# Side-chain swaps in a nanobody designed against a RelE/ParE family toxin

The target is a type II toxin-antitoxin system RelE/ParE family toxin from Thermodesulfobacteriota.

Target sequence: MKKVIFYETMAGKSPVEDFLDSLSSKQAQKAAWVFCLIEELQIVPTKYLKKLVDTDDIWEVRIDFANDIFRFLGFFDGAELIILNHSCPKTILQ

Starting nanobody, numbered sequentially along the chain: QVQLVESGGGLVQVGGSLRLSCVVSGSVRSILMMGWYRQAPGKRREMVADIVLRSNINYAGSVKGRFTISRDNAKKTSYLQMNNVKPEDTGVYYCRLFASGSYWGQGTQVTVSS

This is the structural model for those sequences.
């Protein structure tokens, strides 16, 4: 079973957690559902989790809710998917 | 180290009530979701109820109107109030926490007797 981990800076801040706290209740519910689904499924549909081509093994978590589109970038460390930030530019991977 | 400890399971008569508790121990930063799942013999584990953030509550259709999930942030505790229980509610109940990763309790048995 995979584990979805939110990156935390040296100062103890988590950009992903801060972003999630800004969402509406329904948006946050969809996000939580997708993260939990990624942990549970052996093979996650590309609708929710996709490896980005032409990158150093960067993965994208994909969450659509009504007209809202949320994207999170991360990488695998063994069975842990480390989520760095939402809407992170390709040239900034920290 | 984060640990979840369920309590409150046991034998309950059809139509009766039971309150389950899940206490979170250890250091937990931000809790995105706290939930309750159950597994009957020979069946898959299913979601019963969850709370996303502070107040976004969801229930499985089979328990809506009978079960109530709540949480006490000061005590780091989640509760599942089970009212008007049915034989179909028999199973092992698990607490789940998602806070940068999921954590699971070891489960507590609920048995509904006629």

All structures and binding outcomes here are computed predictions, not laboratory measurements.

## 1. N58->W/R96->D/S100->D

The swaps N58->W/R96->D/S100->D are predicted to be very harmful. In the starting binder, N58 hydrogen-bonds to target Q29, R96 forms salt bridges with target E39 and E40, and S100 bonds to the backbone of target F6. The mutant cannot be placed reliably. An aspartate facing two glutamates is a likely liability, though its effect is not isolated.

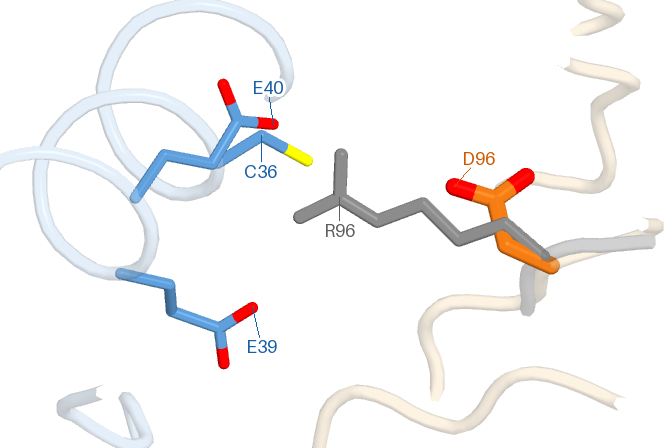
R96->D near target C36, E39 and E40, overlaid on the earlier pose, with the old side chain gray, the new one orange and target residues blue. These views use one predicted model apiece and draw its polar contacts as dashes; the text goes by what most predictions agree on, which may be fewer bonds.

## 2. L53->G

L53->G is computed to be unfavorable against the starting design. Binder L53, in CDR2, rests on target A28, and with glycine the binding mode becomes uncertain. Removing the side chain probably costs that contact and loosens the loop.

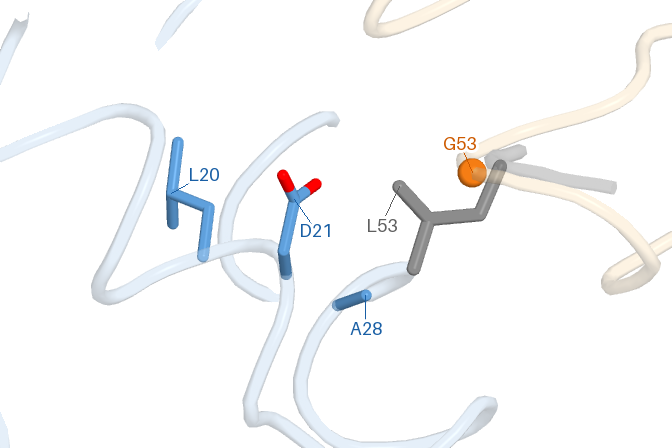
L53->G overlaid on the earlier pose, with target L20, D21 and A28.

## 3. S30->R

S30->R is predicted to be very helpful, and the mutant becomes the running best. In CDR1, the serine only grazes target E17. The arginine lies against E17, bonds to it through its own backbone, and forms salt bridges with target D18 and D21. A long, positive side chain appears well matched to this acidic helix. Next door, binder R29 trades its salt bridge with target E8 for a hydrogen bond to target S14.

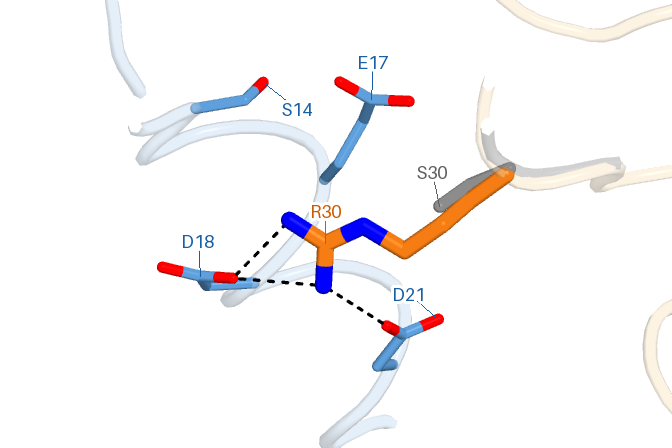
S30->R with target S14, E17, D18 and D21.

## 4. F98->L

For F98->L, the computed effect is strongly unfavorable. The binder's CDR3 phenylalanine nestles among target V4, F6, F35, C36 and E39, whereas the mutant finds no dependable pose. Leucine may be too small to anchor this largely hydrophobic patch when the rest of the binder is unchanged.

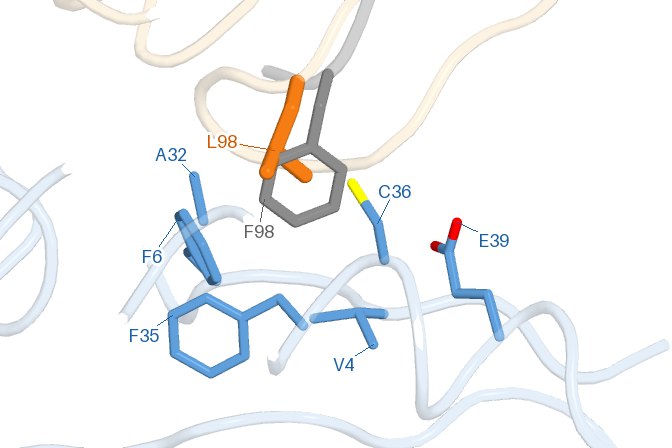
F98->L with target V4, F6, A32, F35, C36 and E39.

## 5. S100->N

S100->N is predicted to be severely harmful. The asparagine keeps the serine's hydrogen bond to the target F6 backbone but leans on target I5 instead of F6. Binder R29 regains its salt bridge with target E8 while losing bonds to target F6 and S14, and binder R30 loses its backbone bond to target E17. The larger residue seems to disturb CDR1 indirectly.

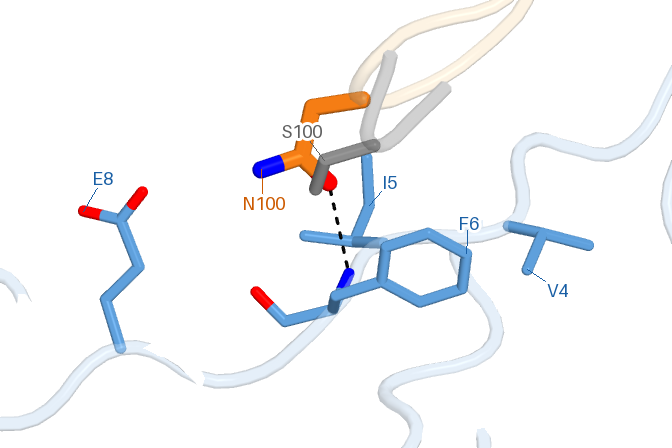
S100->N with target V4, I5, F6 and E8.

## 6. N58->Q/R96->T

Together, N58->Q/R96->T are computed to be highly unfavorable. No trustworthy complex emerges. Glutamine lengthens the amide that bonded to target Q29, while threonine lacks the charge and reach to pair with target E39 and E40. Losing those salt bridges is a plausible cause, but binder position 58 has again changed too.

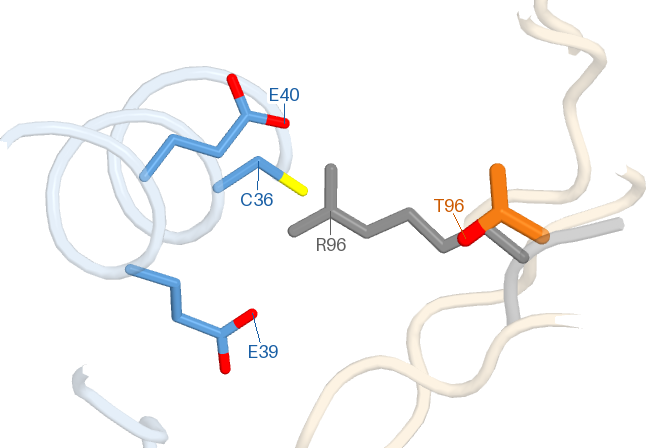
R96->T with target C36, E39 and E40.

## 7. R29->K/L53->Y/F98->L

The combination R29->K/L53->Y/F98->L is predicted to be very harmful. The binder adopts a different pose, with its Y53 spreading from target A28 onto F6, L20, A32 and F35. Binder K29 meets only target M1, abandoning the arginine's contacts with target F6, E8, S14 and E17, and binder L98 retreats to target A32 and C36. Extensive packing by one residue apparently cannot offset the rearrangement.

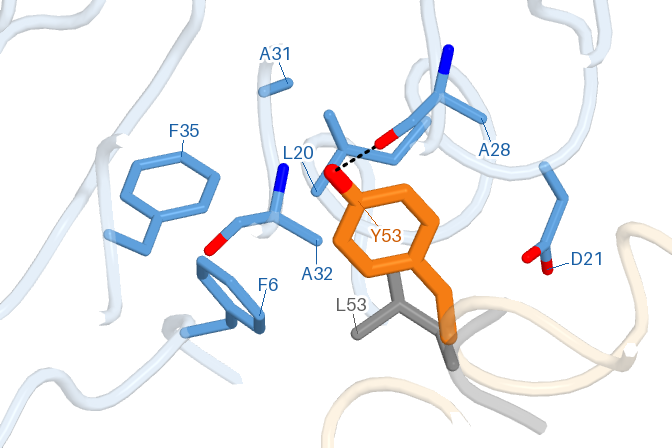
L53->Y with target F6, L20, A28, A32 and F35, the old binder overlaid on the new pose.

## 8. G101->S

G101->S is computed to be strongly unfavorable. The CDR3 glycine makes a backbone-to-backbone hydrogen bond with target V4, whereas serine sits against target K3 and I5. Binder R29 also leaves target F6, E8 and S14 for the backbone of target G12. Despite added packing by binder R30 and L32, this arrangement seems to accommodate a side chain at 101 poorly.

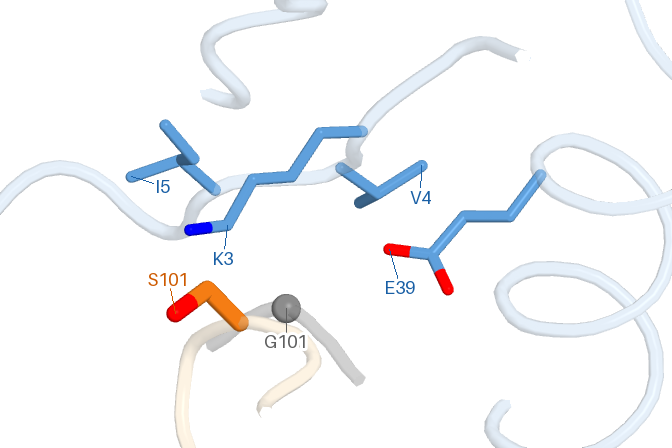
G101->S with target K3, V4, I5 and E39.

## 9. L53->D/N56->R

A large harmful effect is predicted for L53->D/N56->R. Binder D53 gives up target A28 and finds no stable partner. Binder R56 retains the asparagine's contact with target Q29 but not with target S25. The pose shifts, and binder R29 exchanges target F6, E8 and S14 for D18. Weaker CDR2 anchoring may be responsible, although the two swaps cannot be separated.

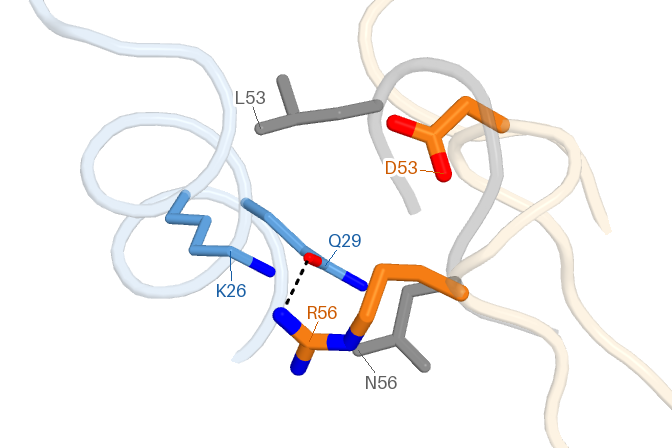
L53->D/N56->R with target K26 and Q29, the old binder overlaid on the new pose.

## 10. L53->G/N58->D/S100->R

L53->G/N58->D/S100->R is computed to be very unfavorable. The swaps remove the side chain touching target A28, put a charge beside target Q29 and add bulk near target F6. With no well-defined pose, blame cannot be assigned, though glycine at binder position 53 was already unfavorable alone in the starting design.

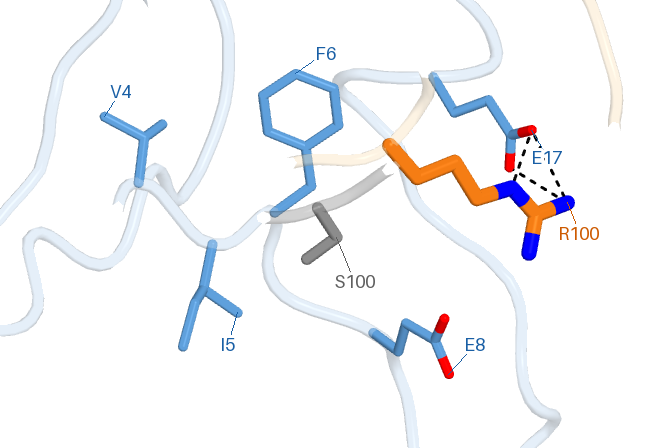
S100->R with target V4, I5, F6, E8 and E17.

## 11. R29->D/F98->L/Y103->E

The mutant carrying R29->D/F98->L/Y103->E is predicted to suffer a very harmful change. Binder E103 forms a salt bridge with target K3, which the tyrosine only brushed. However, binder D29 replaces the arginine's polar network with a negative charge near target E8, and binder L98 contacts only target A32. Repulsion and lost packing probably outweigh the new ion pair.

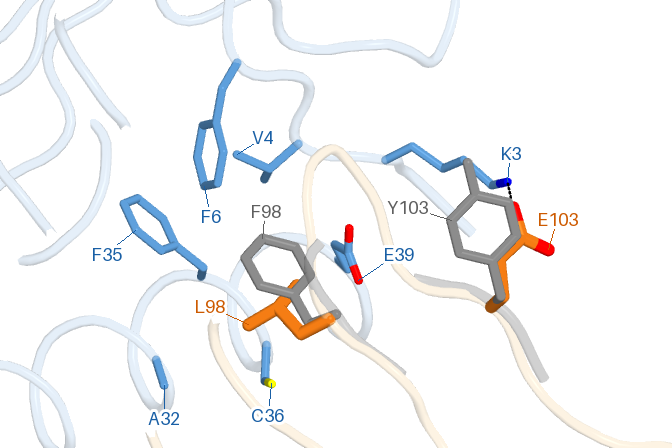
F98->L/Y103->E with target K3, V4, F6, A32, F35, C36 and E39.

## 12. M33->L

M33->L is computed to be highly unfavorable. The CDR1 methionine has only marginal contact with target C36, yet the mutant has no reliable placement. The contacts do not explain so large an effect.

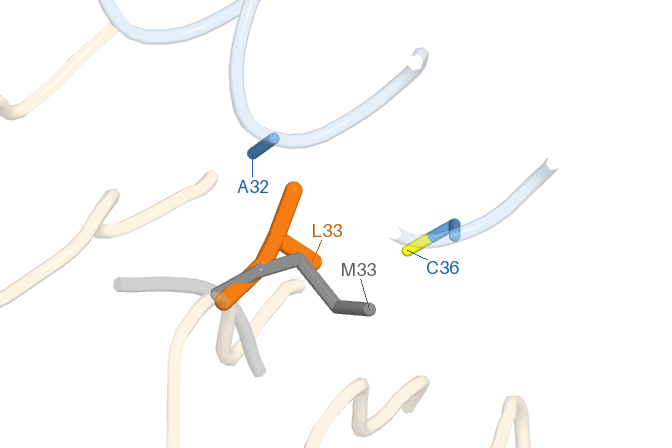
M33->L with target A32 and C36.

## 13. R29->N

The prediction for R29->N is strongly harmful. Binder R29 bonds to target F6 and S14 and forms a salt bridge with target E17, whereas the shorter, neutral asparagine scarcely reaches target E8 and E17. Binder R30 also loses its backbone bond to target E17. This single swap suggests that arginine's reach and charge help hold CDR1 in place.

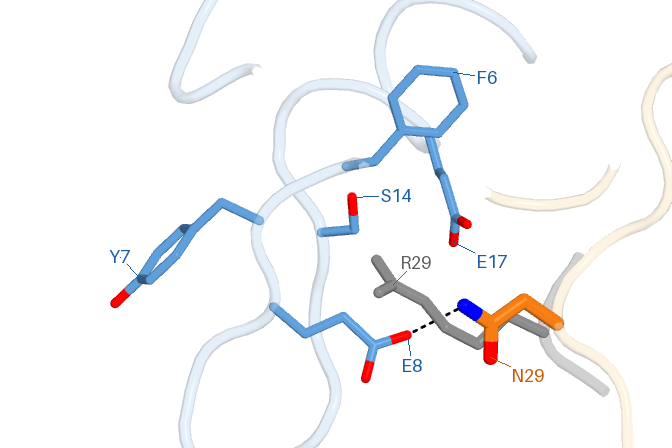
R29->N with target F6, Y7, E8, S14 and E17.

## 14. M33->L/L53->R/F98->L

M33->L/L53->R/F98->L is predicted to be helpful, and all three swaps enter the running best. Binder R53 keeps the leucine's contact with target A28 and adds hydrogen bonds to the backbone of target L20, D21 and L23. Carbonyls exposed at the end of a helix are natural partners for arginine. Binder L33 now rests on target A32, while L98 only skims the phenylalanine's former patch. Binder R29 again forms a salt bridge with target E8 in place of its earlier contacts, and binder L32 gains target F6.

Both swaps to leucine were very harmful alone, so their effects depend on context. R53 may compensate for them, but it is never tested separately.

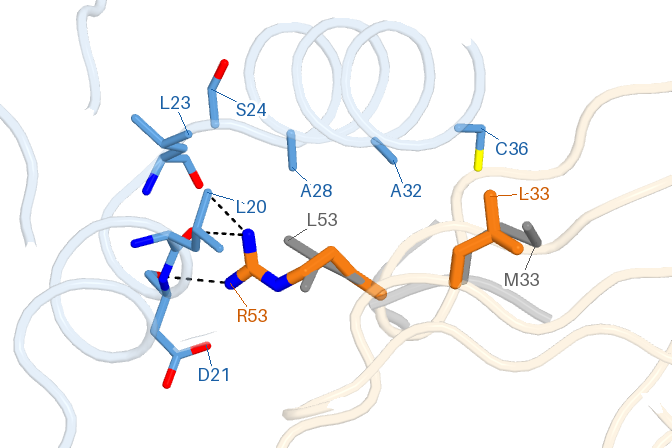
L53->R/M33->L with target L20, D21, L23, S24, A28, A32 and C36.

## 15. V52->I/G101->S

The pair V52->I/G101->S is computed to be favorable and joins the running best. Binder I52 keeps the valine's contacts with target A28 and Q29 but loses A32. Elsewhere, binder D50 gains a hydrogen bond to target W33, binder N58 settles against that ring, and binder N56 adds a bond to target S25.

Binder G101 had already lost its backbone bond to target V4, which may explain why serine, itself only in light contact, is now tolerated. The gain plausibly comes from a reseated CDR2, though neither swap can claim it alone.

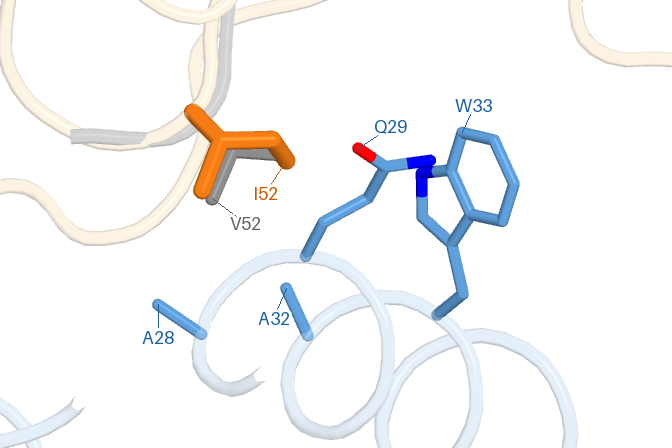
V52->I with target A28, Q29, A32 and W33.

## 16. R29->H/D50->W/S102->I

R29->H/D50->W/S102->I is predicted to be severely harmful. Each swap replaces a binder residue making polar contacts: R29 with target E8 and G12, D50 with target W33, and S102 with target E39. The mutant's pose is unresolved, and the three effects cannot be disentangled.

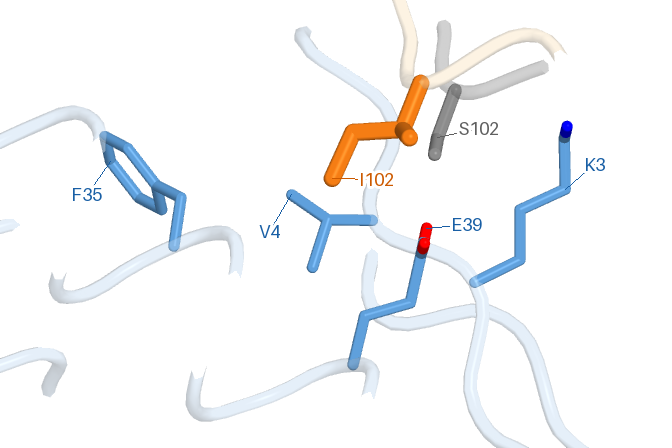
S102->I with target K3, V4, F35 and E39.

## What the predictions favor

The best design overall is mutant 15, carrying S30->R/M33->L/V52->I/L53->R/F98->L/G101->S. It has a confidently modelled interface and is computed to be far more favorable than the start.

Final sequence: QVQLVESGGGLVQVGGSLRLSCVVSGSVRRILLMGWYRQAPGKRREMVADIIRRSNINYAGSVKGRFTISRDNAKKTSYLQMNNVKPEDTGVYYCRLLASSSYWGQGTQVTVSS

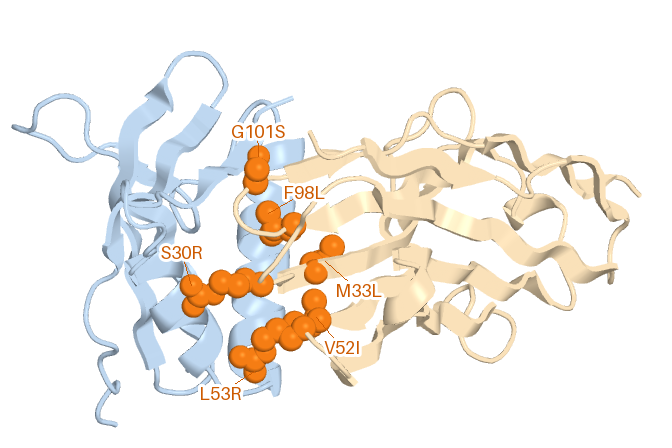
The final complex, with the target pale blue, the binder pale orange and side chains that differ from the start as orange spheres.

The predictions favor arginines facing the target's acidic groups and exposed backbone. Binder R29 pairs with target E8, R30 with D18 and D21, and R96 with E39 and E40, while binder R53 bonds to the target backbone at L20, D21, L23 and S24. Single swaps support this most directly at binder positions 29 and 30.

Between these anchors, the target appears to suit aliphatic side chains at binder positions 32, 33 and 52, against its F6, A28, Q29 and A32. Compact polar residues complete the interface: binder D50 and N58 at target W33, N56 at S25 and Q29, S100 at F6, and S102 at E39.

The predictions disfavor replacing binder R29 or R96, especially with an acid, enlarging S100, or putting glycine at 53. M33->L, F98->L and G101->S are favored only within the combinations above and are best avoided as lone swaps.